# A nanobody against the β-strands of an archaeal enzyme

An exposed β-sheet poses a mixed chemical problem: acidic, basic and nonpolar side chains stand close together, and a partner must accommodate them all. Here the sheet belongs to a probable cyclic pyranopterin monophosphate synthase from Archaea, and the binder is a nanobody. All structures and outcomes are model predictions, untested by experiment.

Target sequence: MVDISGKGVSLREAVAEGFIRLRPSTVELIRDGKVEKGDVITVAKTAGILAAKRTPDLLPLCHPIPLEKVDVDVSLETNGIRVTSRVMAHYKTGVEMEALTAASVALLTVWDMVKKYEKNDQGQYPETSIENIRVVSKIKI

Starting nanobody: EVQLVESGGGVVQPGGSLRLSCVASRIDISGNIMAWYRQTPGNQRDWLATINSDGETAYADSVKGRFTVSRDNAKNTVYLQMNSLRPEDTALYYCRDIFQNYWGQGTLVTVSS

In silico complex, binder last:
């Protein structure tokens, strides 16, 4: 856990992104609202928002940061789902881990909700992967 | 209907330069986080650069130092200046309003080897 006791407060913003590769047929089930476990977009957004707030519970060396804004966008593409998260706070350290956690947990939630449709006859996931979880913007003002 | 329209693509030799423009209509992008992506056939759209409402920027490592994103809010426009172009930069280039989730139609850049 890094010592931040000597650092000043500033406006911190971070945007993170990731992608889950899915079969096109699975994406169509999500689009058509036919996933048995429920509304994938709404559940993934909600899970991501909750995860951002719980980041210090999941990542033990992260400081507890009082978050001021958390947005999670879940967007369908032909071969998967793109998740984008945005986190803002006034604090002594950046909020990129909160944005990454939000995007990561939203992607895991998509996987859990659609895993039935992604398995092959042997119970494996030959085509499913979470890819390119990254910070796409980090700003300190 | 909201539109993002990219232009400025074309054919260029390795080492050359191009400037892409993205003009927004029926949406004011001055307060929005705007980004550039590119896509090759069979792949997902790959993030290149972001510019926020305050003009702060971020870049993917593959383009850092070669590409520059900028904005002109009076013209409701975002730019991508591409220098030192390489054959692997050949792609369809898209502008995106990240949180409104609008994408342009794309402009093709071809770097001939």
């Amino acid at each position: 856990m890094v010592d931040i006791s000597g650092k000043g407060v500033s406006l911190r913003e971070a945007v993170a992104e990731g992608f889950i590769r899915l079969r096109p047929s699975t994406v169509e089930l999500i689009r058509d609202g036919k996933v048995e476990k429920g509304d994938v977009i709404t559940v993934a957004k909600t899970a991501g928002i909750l995860a951002a707030k719980r980041t210090p519970d999941l990542l033990p060396l992260c400081h507890p940061i009082p978050l001021e804004k958390v947005d999670v966008d879940v967007s369908l593409e032909t071969n998967g789902i793109r998740v984008t998260s945005r986190v803002m706070a006034h604090y002594k350290t950046g909020v990129e881990m909160e944005a990454l956690t939000a995007a990561s947990v939203a992607l895991l939630t998509v996987w859990d909700m659609v895993k039935k449709y992604e398995k092959n006859d042997q119970g494996q996931y030959p085509e499913t992967s979470i890819e390119n979880i990254r910070v796409v913007s980090k700003i300190k003002i | 209907e909201v539109q993002l329209v990219e232009s400025g693509g074309g054919v260029v030799q390795p080492g050359g330069s191009l400037r892409l423009s993205c003009v927004a209509s029926r949406i004011d992008i001055s307060g929005n986080i705007m980004a550039w992506y590119r896509q090759t056939p069979g792949n997902q759209r790959d993030w290149l650069a972001t510019i926020n409402s305050d003009g702060e920027t971020a870049y993917a490592d593959s383009v850092k130092g070669r590409f520059t994103v900028s904005r002109d809010n009076a013209k409701n426009t975002v730019y991508l200046q591409m220098n030192s172009l390489r054959p692997e930069d050949t792609a369809l280039y898209y502008c995106r309003d990240i949180f409104q989730n609008y994408w342009g139609q794309g402009t093709l850049v071809t770097v001939s080897s």

Numbering runs sequentially along each chain, not by an antibody scheme. Each step makes replacements in the parent, the best design up to that point.

## The charged patch and the CDR2 edge

Step 1. The binder with R96F is predicted to be far weaker than the parent. In CDR3, R96 forms salt bridges with the target's E17 and D73, despite lying near its like-charged R82. Phenylalanine cannot pair with these acids, which may explain why the variant finds no reliable binding mode.

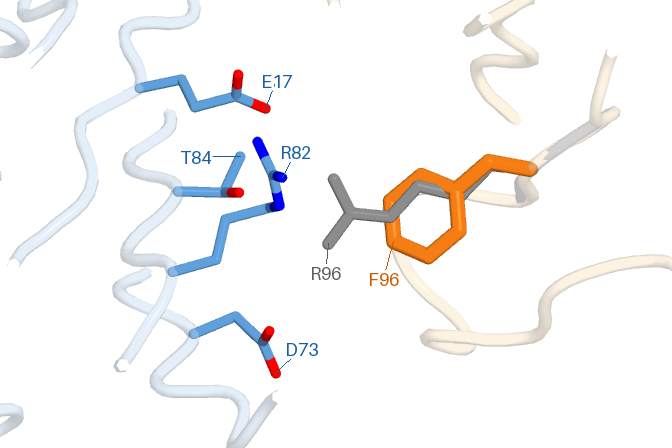
R96F overlaid on the parent's pose near target E17, D73, R82 and T84, with the old side chain gray, the new one orange and target residues blue. In every panel, a dashed line is a polar contact in that particular model; the discussion ignores those that don't recur across predictions.

Step 2. N52T is expected to bind much more loosely than the parent. N52, in CDR2, rests against the target's I139, whereas the threonine variant cannot be placed with confidence. Threonine is similar in size but branches nearer the backbone, so shape may matter here.

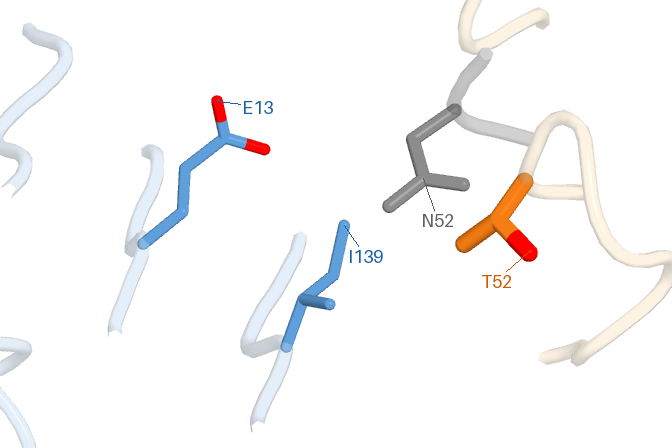
N52T beside target E13 and I139.

Step 3. The E56R variant's modelled binding parallels the parent's. In CDR2, E56 only grazes the target's I139. Arginine hydrogen-bonds to the backbone of target K140, but the binder's I98 loses its packing on target T84. Gain and loss may cancel, and E56 stays.

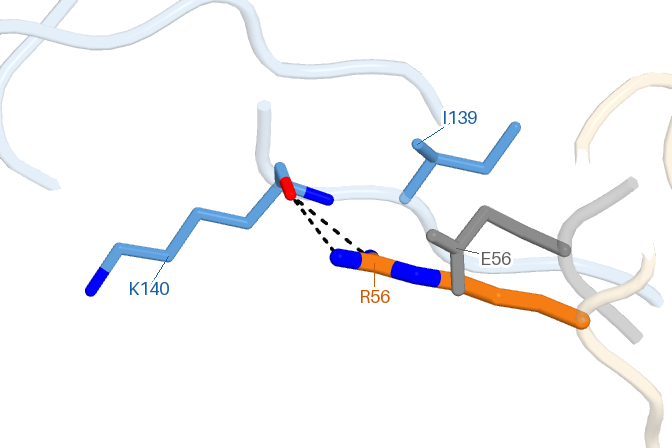
E56R beside target I139 and K140.

Step 4. With I33V and R96Y together, the variant is predicted to perform far worse than the parent, and its placement is uncertain. I33, in CDR1, lies at the fringe of target E13, V15 and R86. Losing the R96 salt bridges is the likelier cause, given step 1, but the replacements are not separated here.

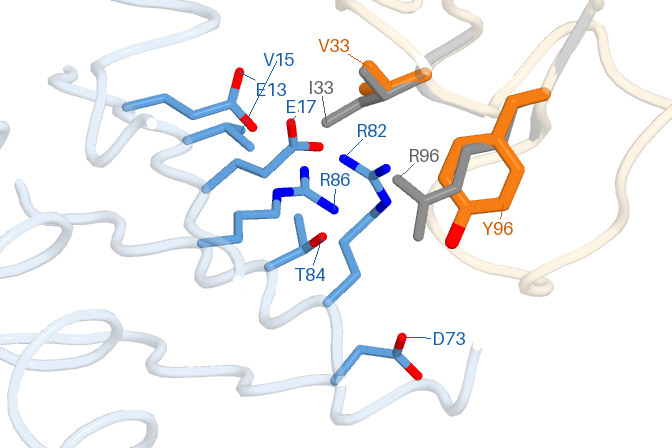
I33V and R96Y overlaid on the parent's pose, with target E13, V15, E17, D73, R82, T84 and R86.

Step 5. The binder with A58V and R96E is expected to bind far less avidly than the parent. A58, in CDR2, only brushes the target's V136, while glutamate at 96 would face the acids that arginine pairs with. No dependable pose emerges. Repulsion is plausible, though the valine's share is unknown.

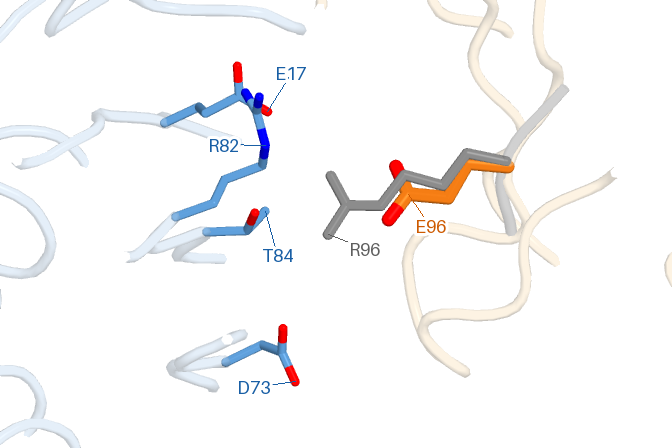
R96E overlaid on the parent's pose near target E17, D73, R82 and T84.

Step 6. R96S gives a much weaker predicted binder, again without a settled orientation. Serine is polar but short and neutral. Since it fares poorly just as phenylalanine does, the missing long, charged side chain seems a better explanation than crowding.

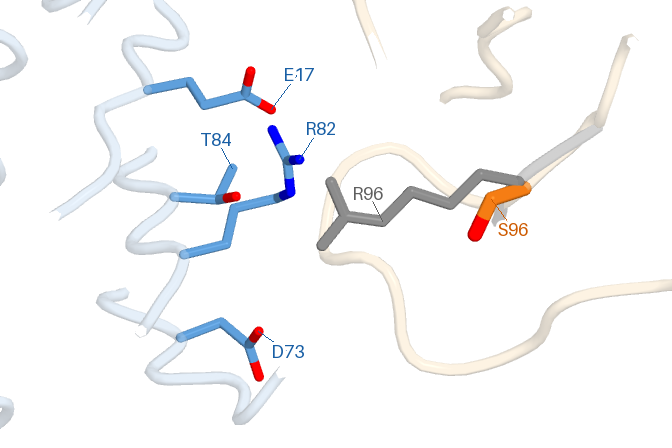
R96S overlaid on the parent's pose near target E17, D73, R82 and T84.

## The loops over E13 and I139

Step 7. The variant with D54T and F99Y is predicted to bind more tightly than the parent, and both replacements are carried forward. In CDR3, F99 packs against target V15, D71, T84, S85 and R86. Tyrosine keeps R86 and hydrogen-bonds to target E13. In CDR2, D54 skims target I141, while threonine makes no lasting contact. The binder's Q44 also gains a hydrogen bond to target R82, and I98 leaves target T84. The new hydroxyl at 99 may help, but this step cannot divide the credit.

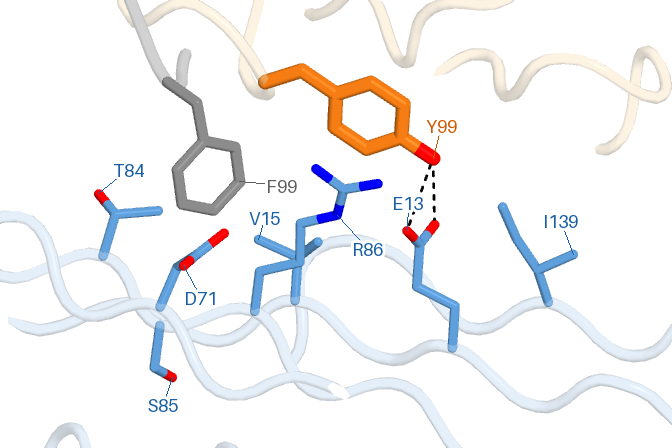
F99Y among target E13, V15, D71, T84, S85, R86 and I139.

Step 8. The N52F variant's predicted binding falls far below the parent's. A ring might seem suited to the target's I139, where asparagine packs, yet no trustworthy pose results. The space may be too confined for it.

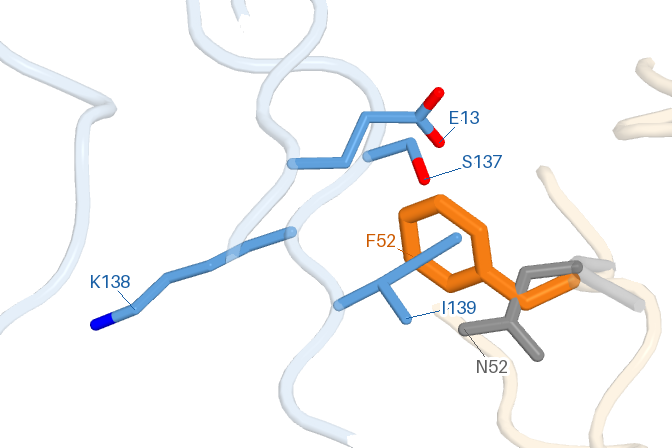
N52F overlaid on the parent's pose near target E13, S137, K138 and I139.

Step 9. The S53Y variant is computed to perform better than the parent, and replaces it. Serine at this CDR2 position has no persistent contact, whereas tyrosine lies against the target's I139 and I141. Covering these nonpolar side chains probably supplies the gain.

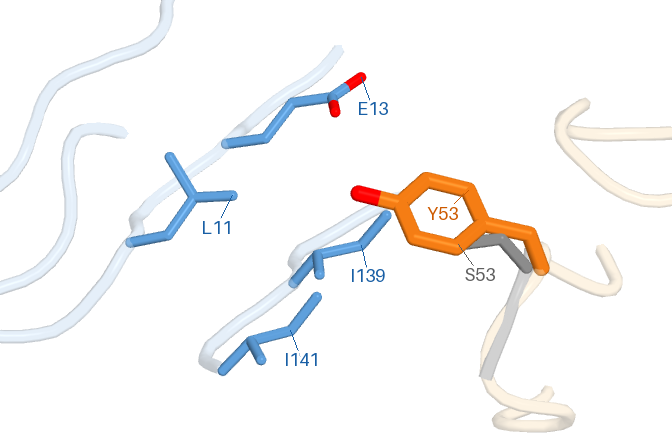
S53Y beside target L11, E13, I139 and I141.

Step 10. The binder with N52F and R96K is predicted to bind far less avidly than the parent. By now N52 hydrogen-bonds to the backbone of target K138 as well as touching I139, and R96 pairs with target E17 and hydrogen-bonds to T84. The variant has no convincing pose. Lysine preserves the charge, but N52F alone is already damaging, so lysine cannot be judged.

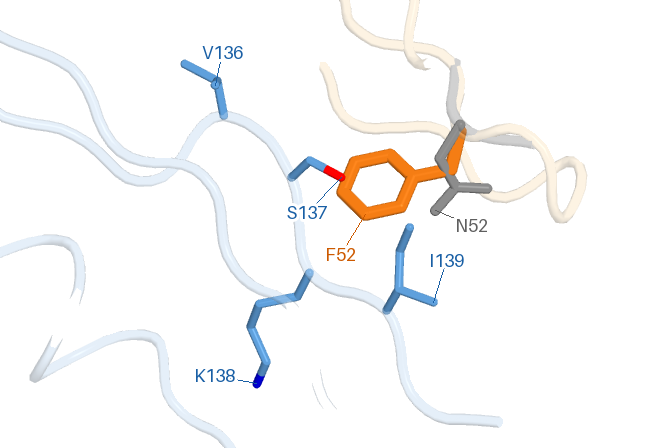
N52F overlaid on the parent's pose near target V136, S137, K138 and I139.

Step 11. Y53A yields a far weaker predicted binder than the parent. Alanine gives up the ring's contacts with target I139 and I141. The binder's T50 and I98 also lose their packing on target V136 and V15, respectively, suggesting that the ring steadies a wider area.

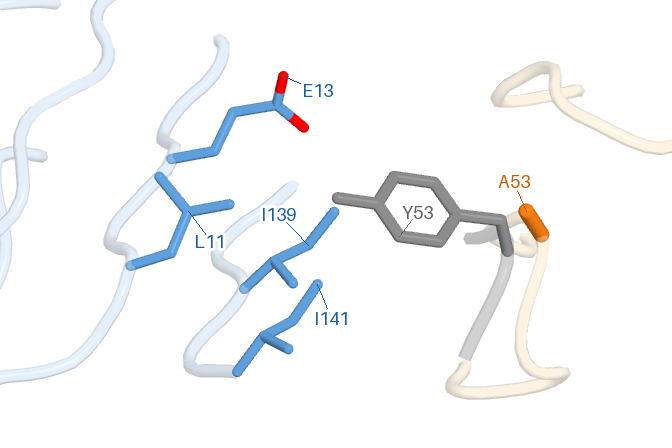
Y53A beside target L11, E13, I139 and I141.

Step 12. I33V on its own is computed to give tighter binding than the parent's, and is kept. Isoleucine here packs against target S137 and I139, while the smaller valine only skirts these and E13. The contacts do not explain the gain, but it points to R96Y as the liability in step 4.

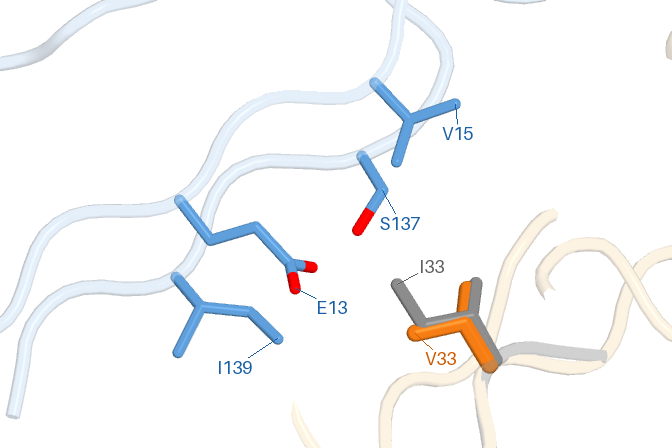
I33V beside target E13, V15, S137 and I139.

Step 13. The Y53S variant's modelled binding underperforms the parent's. Serine makes only glancing contact with target I139 and misses I141. It retains a hydroxyl, so the tyrosine's value appears to lie in the reach and surface of its ring.

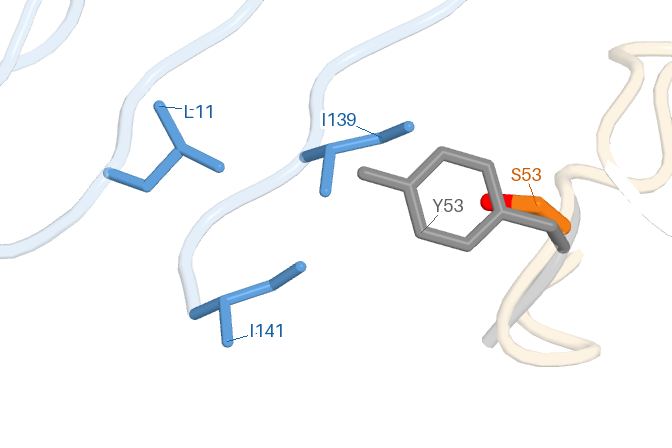
Y53S beside target L11, I139 and I141.

Step 14. The Y99F variant is expected to perform worse than the parent. Phenylalanine still packs against target E13 and R86 but cannot hydrogen-bond to E13. The binder's Y53 takes up a bond to that acid and loses its packing on target I141. This isolates a benefit of the hydroxyl at 99, perhaps partly in leaving Y53 free to cover the isoleucines.

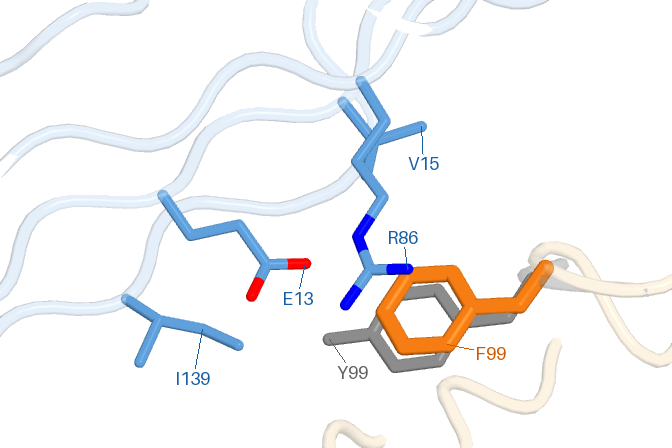
Y99F beside target E13, V15, R86 and I139.

Step 15. The binder with N52Y is expected to bind much less avidly than the parent. Tyrosine keeps a hydrogen bond to the target's K138 backbone and packs against S137, K138 and I139. However, the binder's Y53 loses its packing on I139, and T50 its packing on target V136. The ring seems to win contacts at its neighbors' expense.

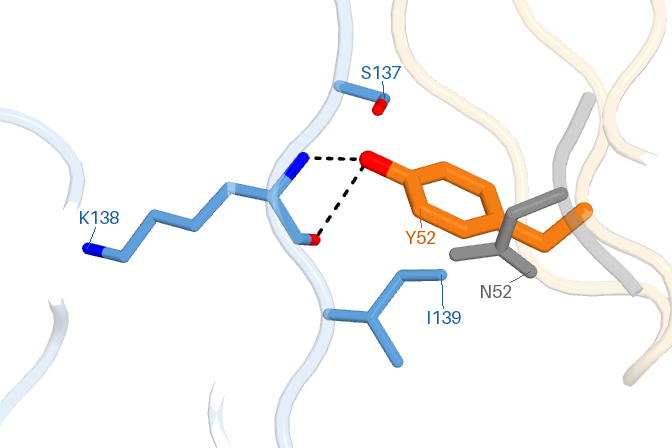
N52Y beside target S137, K138 and I139.

Step 16. I98Y with Y99N makes a far weaker predicted binder than the parent. Tyrosine at 98, in CDR3, extends isoleucine's contact with target V15 to T84 and V136. Asparagine at 99 loses the bond to target E13 and hardly reaches R86. The binder's R96 gains a salt bridge to target D73, but Q44 and N101 lose hydrogen bonds to target R82 and S75. Removing Y99 probably contributes, though neither replacement is tested alone.

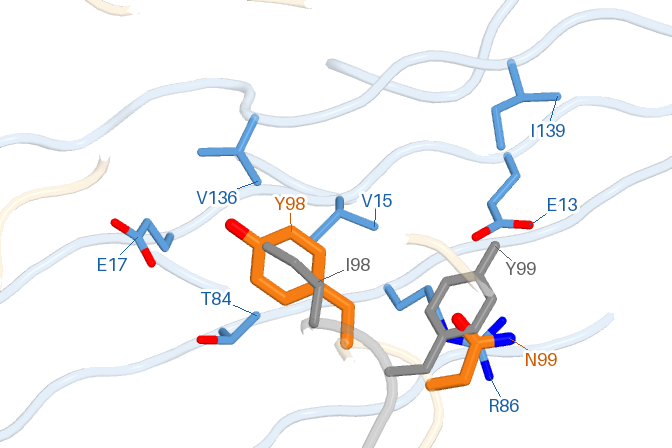
I98Y and Y99N among target E13, V15, E17, T84, R86, V136 and I139.

## The interface as a whole

The best design is that of step 12, carrying I33V, S53Y, D54T and F99Y. Its interface is modelled with confidence, and it is predicted to bind far better than the starting nanobody.

Final nanobody: EVQLVESGGGVVQPGGSLRLSCVASRIDISGNVMAWYRQTPGNQRDWLATINYTGETAYADSVKGRFTVSRDNAKNTVYLQMNSLRPEDTALYYCRDIYQNYWGQGTLVTVSS

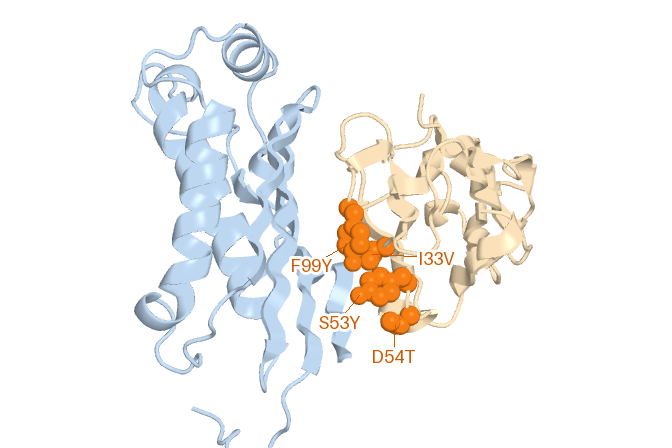
The final complex, with the target pale blue, the binder pale orange and side chains that differ from the start as orange spheres.

The predictions favor arginine at binder position 96, paired with target E17, and asparagine at 52, fitted against target K138 and I139. They favor tyrosine at 53, to cover target I139 and I141, and at 99, to bond with target E13 and pack on R86. Valine is preferred to isoleucine at 33 for unclear reasons. T54 ends up against target I141, but its own contribution is unresolved.

The unchanged framework also carries the modelled interface. The binder's Y37 hydrogen-bonds to target E17, Q44 to R82 and E131, and the binder's R45 and D46 pair with target E77 and R134. The binder's W47 packs on target R134 and V136.

The predictions argue against neutral or acidic residues at 96, threonine or rings at 52, small side chains at 53 and loss of the hydroxyl at 99. On this sheet, a new contact appears most useful when it leaves the neighboring ones intact.